User: The target is a phosphopantetheine-binding protein from Mycobacteriales: MADRGGVPPPVFTPTRYRPPHTPTEHIIADTFAEVLGLDRVGLDDNFFTLGGDSLLATRATTRLQLALNTEIPIRTLFDTPTVTDLANHLH

The starting binder is this nanobody, numbered sequentially along its chain: QVQLVETGGGLVQPGGSLRLSCTASGFTLNSKLITWYRQAPGKQRELVAVISSRRGEENYTDSVRGRFTISRDNTKNMVYLQMNSLKPEDTAVYYCNVASLGSWGQGTQVTVSS

Predicted structure:
Amino acid sequence: MADRGGVPPPVFTPTRYRPPHTPTEHIIADTFAEVLGLDRVGLDDNFFTLGGDSLLATRATTRLQLALNTEIPIRTLFDTPTVTDLANHLH
Amino acid sequence: QVQLVETGGGLVQPGGSLRLSCTASGFTLNSKLITWYRQAPGKQRELVAVISSRRGEENYTDSVRGRFTISRDNTKNMVYLQMNSLKPEDTAVYYCNVASLGSWGQGTQVTVSS
């Protein structure tokens, strides 16, 4: 569920948003945003700082494994929790 | 039940253009993250282009950026890959994929040869 009726998404403090540059980064960022219920996730944003937990991490890695056709153990997301770090790990 | 069918492949000379289509049946493509992959003989599948599930934003691998355009037509339940300025290294079987459902099509052959 990407949208919660009647509840606005969390307000982010102004930070430097760095958009994805590669298809892999784009897929990771889009998946993080979908799982977290956010409008967007940038390259330097940390999945857990943005409100991720182990349940959401499981959803994210499951979706990413399908999208990227590769195994992503949940510990990989804990170890490389930003879009950039995870994309670099999968390279 | 759930099916993706790629069409539009063929033989084309270098510098030519093709438009690939991906048609979904059994589900709708709107709000889905859609990717195009390609696989050349003896190589692993590589990611070519993506169109996001949320903002409709596009991204491309460097080797095709500026030459290929991914687009979505939700009224026809289709995704396209417009391929311009084709090169022999673009020769491959092209697949569309719906990431959130793990669905793949059968692929369409693109051959770029003089």

All structures and binding outcomes here are computed rather than measured.

How would binding shift if the binder took on L33Y/T35D?

Advisor: It would probably weaken greatly. In the starting design, these CDR1 residues both rest against the target's I27, and L33 also touches its D30. The candidate cannot be placed on the target with confidence, so its contacts are unknown. A bulky ring or a negative charge may fit poorly beside I27, but neither mutation can be singled out. The starting design remains the parent.

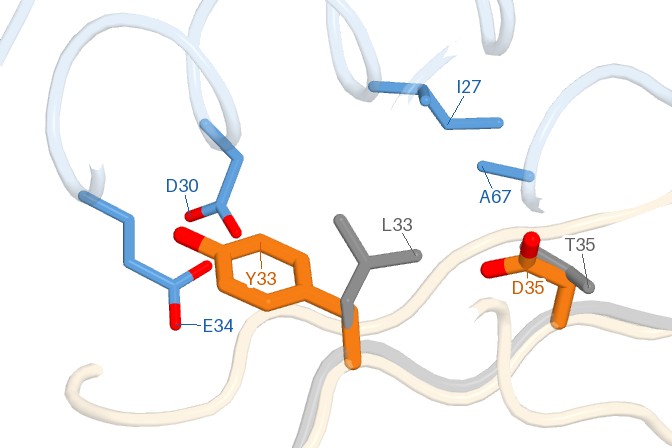
L33Y/T35D laid onto the starting pose near target I27, D30, E34 and A67, with old side chains gray, new ones orange and target residues blue. Here and below, any dashes link polar atoms that lie close in one sampled model; the text counts only contacts that most of the models share.

User: Explain what S100Y does to binding.

Advisor: It is predicted to enhance binding. The binder's S100, in CDR3, has no lasting contact, whereas tyrosine hydrogen bonds to the target's T31 and lies against its R63 and A67. The ring probably covers surface that serine cannot reach, while placing a hydroxyl beside a polar partner. Binder N59 also gains a hydrogen bond to target H26. This candidate becomes the parent.

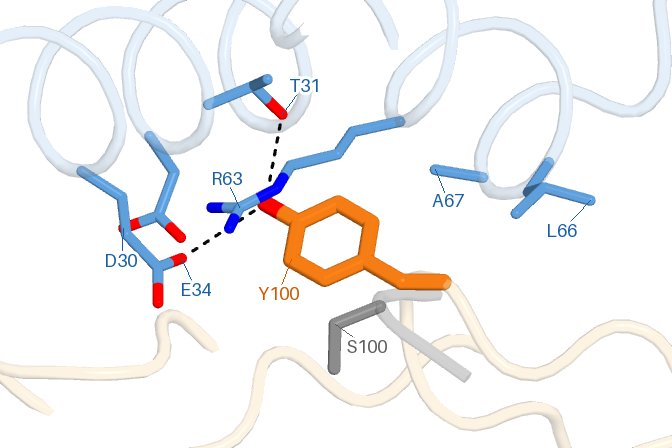
S100Y with target D30, T31, E34, R63, L66 and A67.

User: Could E58T give the binder a tighter hold?

Advisor: No, the predicted hold stays similar. This CDR2 position only grazes the target's H26 with either side chain, which may be why losing the charge matters little. Binder R54 gains hydrogen bonds to the backbone of target L38 and D39, without evident benefit. The parent is unchanged.

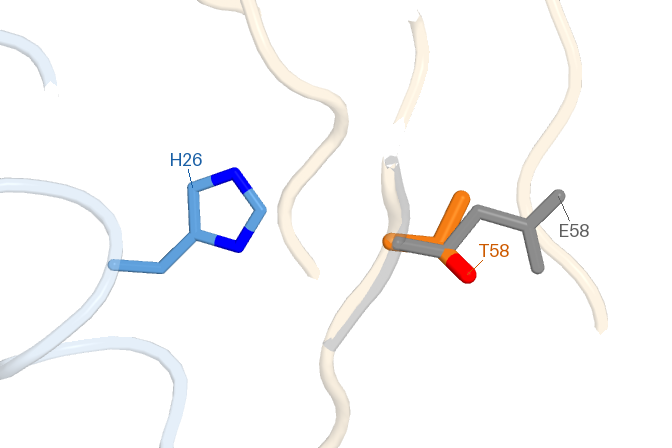
E58T beside target H26.

User: Would you expect I34S/E57D to help the binder engage the target?

Advisor: Yes, it should help, according to the prediction. Binder position 34, in CDR1, has no regular target contact before or after. In CDR2, E57 only brushes the target's H26, while D57 forms a backbone hydrogen bond with it. Binder Y100 also reaches target L66, though binder N59 loses its contact with H21 and its hydrogen bond to H26. The loops may settle more favorably, but the credit cannot be divided between the mutations. Both go into the new parent.

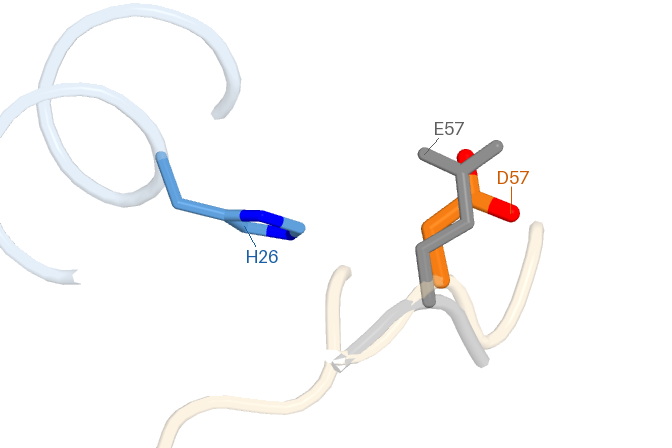
E57D beside target H26.

User: Is T35N/Y100F harmful or helpful to the complex?

Advisor: Very harmful, in the model. The binder's F100 keeps the ring contacts with target T31, R63, L66 and A67 but lacks the hydroxyl that bonds to T31. Binder N35, like the threonine before it, hardly reaches target I27, and binder L47 loses contact with target T24. The missing hydrogen bond, a poor fit for asparagine, or both could be responsible. Neither mutation is kept.

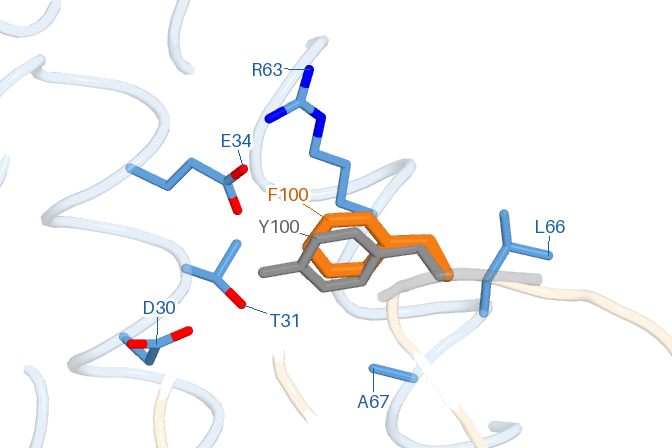
Y100F with target D30, T31, E34, R63, L66 and A67.

User: How would binding shift with S53R/E58T?

Advisor: It would likely strengthen. In CDR2, the binder's S53 contacts only the target's D30. R53 gives up serine's side-chain hydrogen bond but keeps the backbone one, lies along D30, A33 and E34, and hydrogen bonds to the backbone of A33 and L38. A long, positive side chain plausibly suits this acidic stretch. Binder T58 still just skims target H26, and E58T alone was neutral in an earlier parent, so S53R is the likelier cause. The pair is carried forward as the parent.

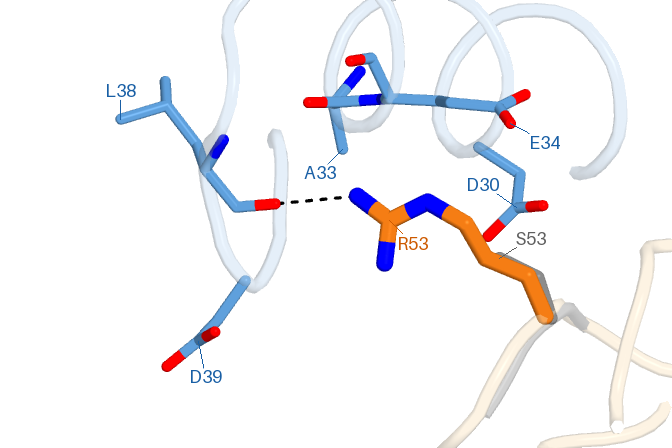
S53R with target D30, A33, E34, L38 and D39.

User: Explain what Y100W does to binding.

Advisor: It is predicted to impair binding severely. The binder's W100 touches target T31, E34 and R63, but loses tyrosine's hydrogen bond to T31 and its contact with A67. Binder R53 also trades its backbone hydrogen bonds with target D30 and A33 for a salt bridge to D30. The larger ring seems to sit differently and disturb its neighbors, so the parent keeps tyrosine.

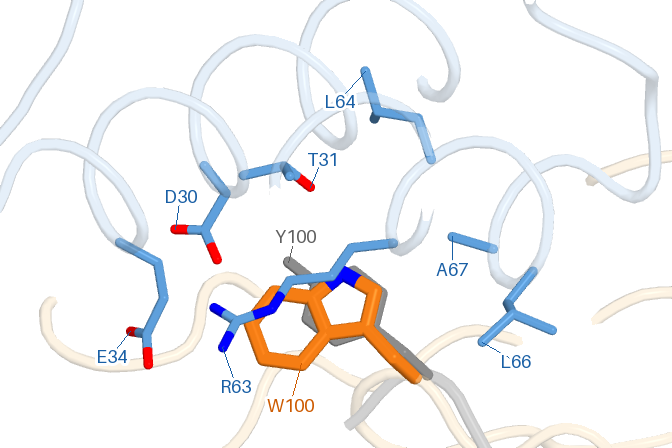
Y100W with target D30, T31, E34, R63, L64, L66 and A67.

User: Could N30K/S31N tighten the binder's hold?

Advisor: No, the modelled hold is about the same. Neither CDR1 position has a consistent target contact before or after, which probably explains the tolerance. Elsewhere, binder L33 and N59 pick up contacts with target I27 and P23 respectively, while binder D57 loses its backbone hydrogen bond to H26. The parent stays.

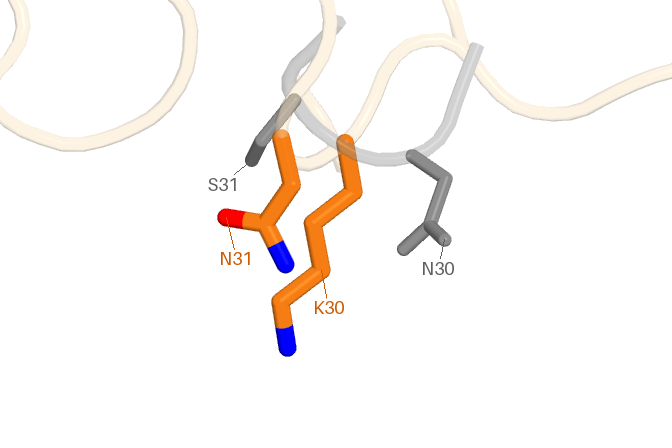
N30K/S31N, with no target residue close enough to be drawn.

User: Would you expect L33N/G102L to help engagement?

Advisor: No, it is expected to hinder engagement badly. The binder's N33 keeps leucine's contact with target D30 and adds a hydrogen bond, while L102 in CDR3 rests on target L66, which glycine hardly reached. However, binder S52 swaps its packing on target H26 for hydrogen bonds to H26 and D30, and binder R53 loses its packing and backbone hydrogen bond with D30. The new contacts may come at the expense of CDR2's fit, though either mutation could be the cause. Both are dropped.

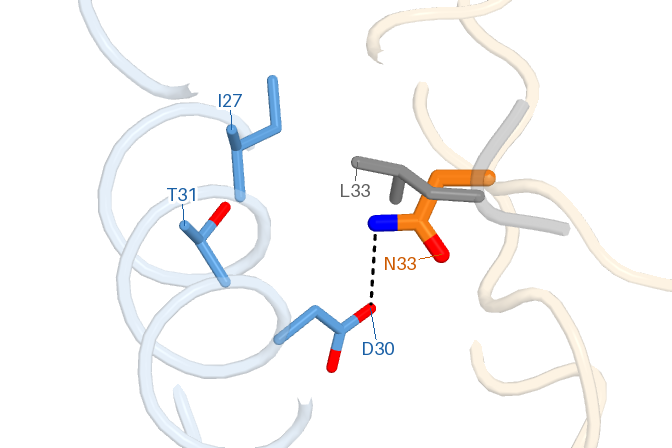
L33N with target I27, D30 and T31.

User: Is T58V harmful or helpful?

Advisor: Neither; the prediction is roughly neutral. Valine has a methyl in place of threonine's hydroxyl and makes the same glancing contact with the target's H26. As with E58T, the chemistry at this binder position seems to matter little. The parent retains T58.

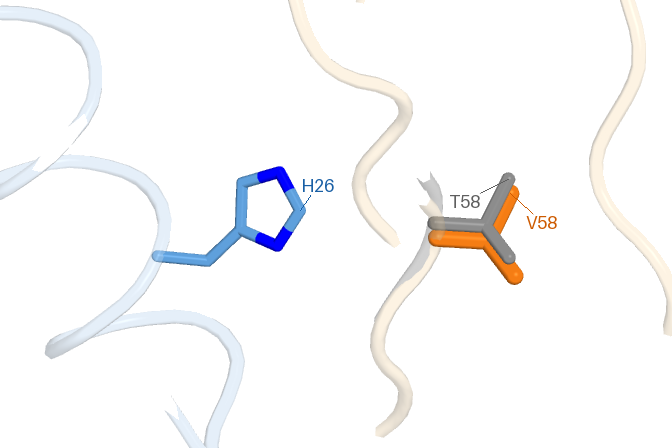
T58V beside target H26.

User: How would binding shift if the binder took on Y100R?

Advisor: It would probably weaken sharply. The binder's R100 forms a salt bridge with target E34, but gives up tyrosine's hydrogen bond to T31 and its packing on T31, R63 and A67. It also brings a positive charge close to the target's R63. The salt bridge apparently cannot make up for the lost ring and likely repulsion, so the parent is unchanged.

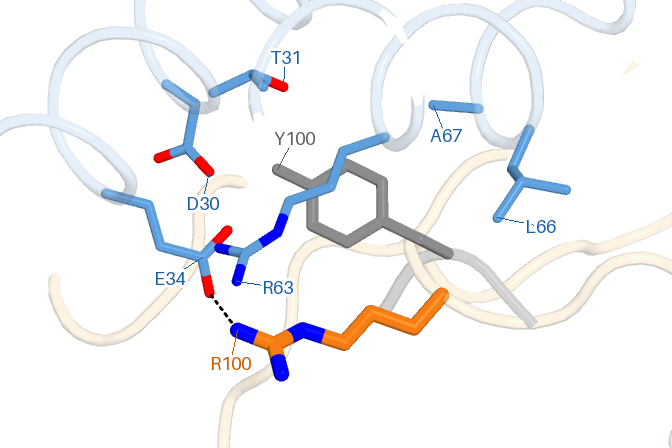
Y100R with target D30, T31, E34, R63, L66 and A67.

User: Explain what G56D/D57E does to binding.

Advisor: It is predicted to impair binding. Binder position 56, in CDR2, has no stable target contact either way, and E57 keeps the backbone hydrogen bond to target H26, so that bond does not require aspartate. Binder N59 gains contact with target P23, while binder L47 loses T24. These small changes do not explain the decline. Replacing glycine may strain the loop, but the longer side chain at 57 could also contribute. Neither mutation is kept.

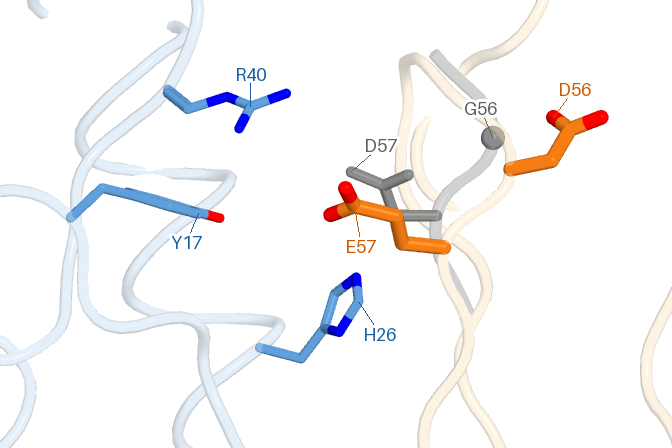
G56D/D57E with target Y17, H26 and R40.

User: Could R53P/Y100D give a tighter hold?

Advisor: No, the predicted hold is far looser. The binder's P53 scarcely meets target D30 and loses arginine's contacts with A33, E34 and L38. Proline also has no backbone NH to donate a hydrogen bond. Binder D100 loses tyrosine's contacts and puts a negative charge near target E34. The pose shifts, and binder S52 and D57 lose their contacts with target H26. Both mutations plausibly contribute, and the parent stays.

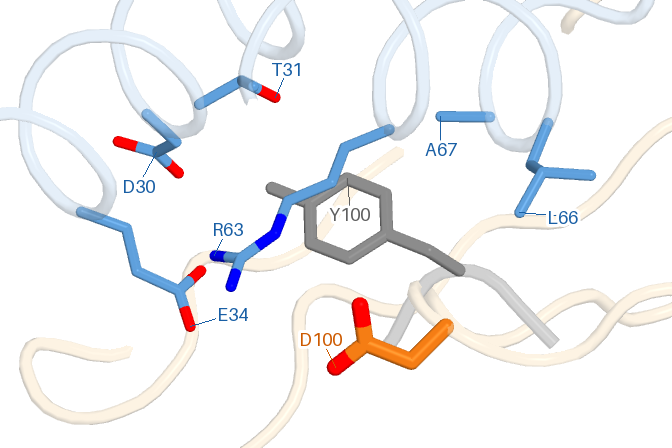
Y100D with target D30, T31, E34, R63, L66 and A67.

User: Would you expect T35A to help the binder engage the target?

Advisor: No, the model suggests it would hinder engagement greatly. The binder's T35 only lightly touches target I27, and alanine loses even that. Binder L33 gains contacts with target H26 and I27, but binder L47 loses T24, and R53 exchanges its backbone hydrogen bonds with D30 and A33 for a salt bridge to D30. Threonine may help shape the binding face, which would also fit the poor results for candidates carrying T35D or T35N. The parent keeps T35.

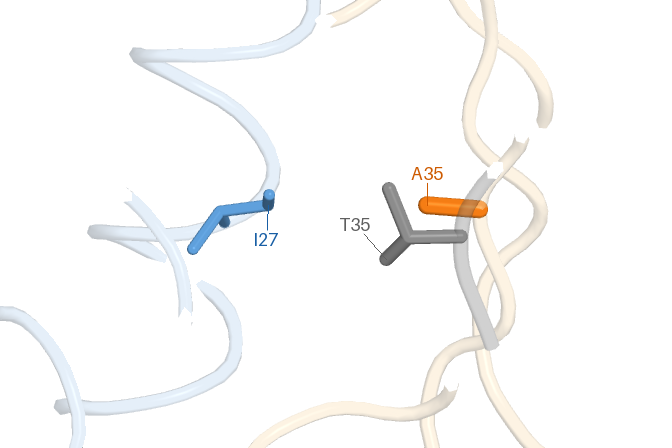
T35A beside target I27.

User: Is I51A harmful or helpful to the complex?

Advisor: It is computed to be very harmful. The binder's I51, in CDR2, only skims target H26, and alanine makes no regular contact. Yet binder R53 loses its backbone hydrogen bond with target D30 and its contacts with A33. New contacts from binder N59 to target H21 and binder W104 to target N69 do not appear to compensate. This isoleucine usually points into a nanobody's core, so shrinking it may leave CDR2 poorly supported. The mutation is dropped.

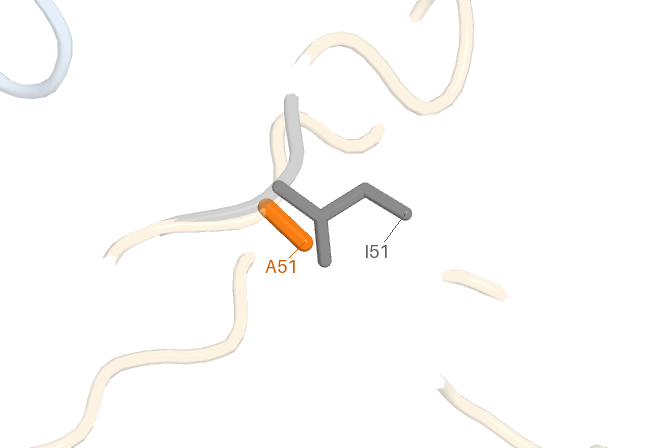
I51A, with no target residue close enough to be drawn.

User: How would binding shift with R54K?

Advisor: It would probably not shift. Neither side chain at this CDR2 position holds a lasting target contact, and the positive charge is preserved. The parent keeps R54.

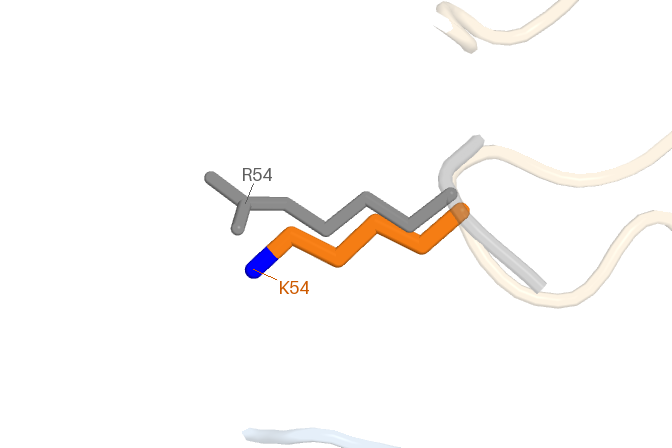
R54K, with no target residue close enough to be drawn.

User: Which design is best overall, and what does this target want from a binder?

Advisor: The best carries I34S/S53R/E57D/E58T/S100Y. It is predicted to bind far better than the starting design, with a confidently modelled interface.

Its sequence is: QVQLVETGGGLVQPGGSLRLSCTASGFTLNSKLSTWYRQAPGKQRELVAVISRRRGDTNYTDSVRGRFTISRDNTKNMVYLQMNSLKPEDTAVYYCNVAYLGSWGQGTQVTVSS

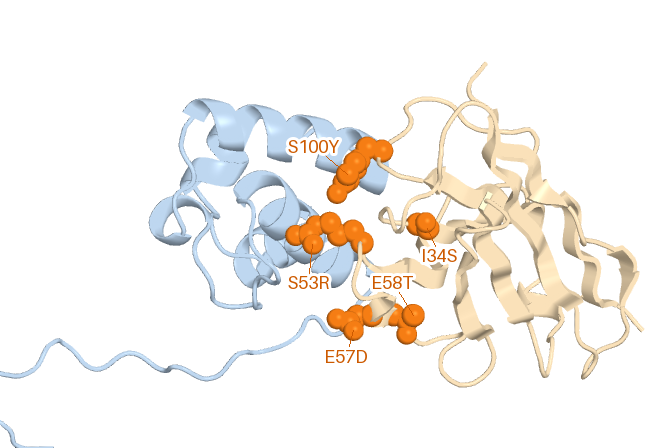
The final complex, with the target pale blue, the binder pale orange and side chains that differ from the start as orange spheres.

The predictions favor a binder that covers the target's helical stretch from P23 to E34 and reaches R63 and A67. Tyrosine is preferred at binder position 100, offering a ring for R63 and A67 and a hydroxyl for T31. Arginine is favored at binder position 53, running along target D30, A33 and E34 to the backbone of L38.

Around these, the binder's nonpolar L47 and V50 together cover target P23, T24, H26 and I27, while binder L33 rests on D30. Binder S52, D57 and N59 gather around target H26, and binder Y37, N59 and R65 hydrogen bond to the target's backbone at A67, P20 and H21 respectively. Several of these binder residues were never varied, so their ideal side chains are unknown.

The predictions also favor keeping the binder's T35 and I51 despite their faint contacts and, less certainly, L33 and G56, which were changed only alongside other residues. Binder positions 30, 31, 54 and 58 tolerate the substitutions tried. The predictions argue against tryptophan or a charged side chain at binder position 100, where target E34 and R63 present opposite charges, and against extra contacts that unsettle CDR2's fit along target D30 and A33.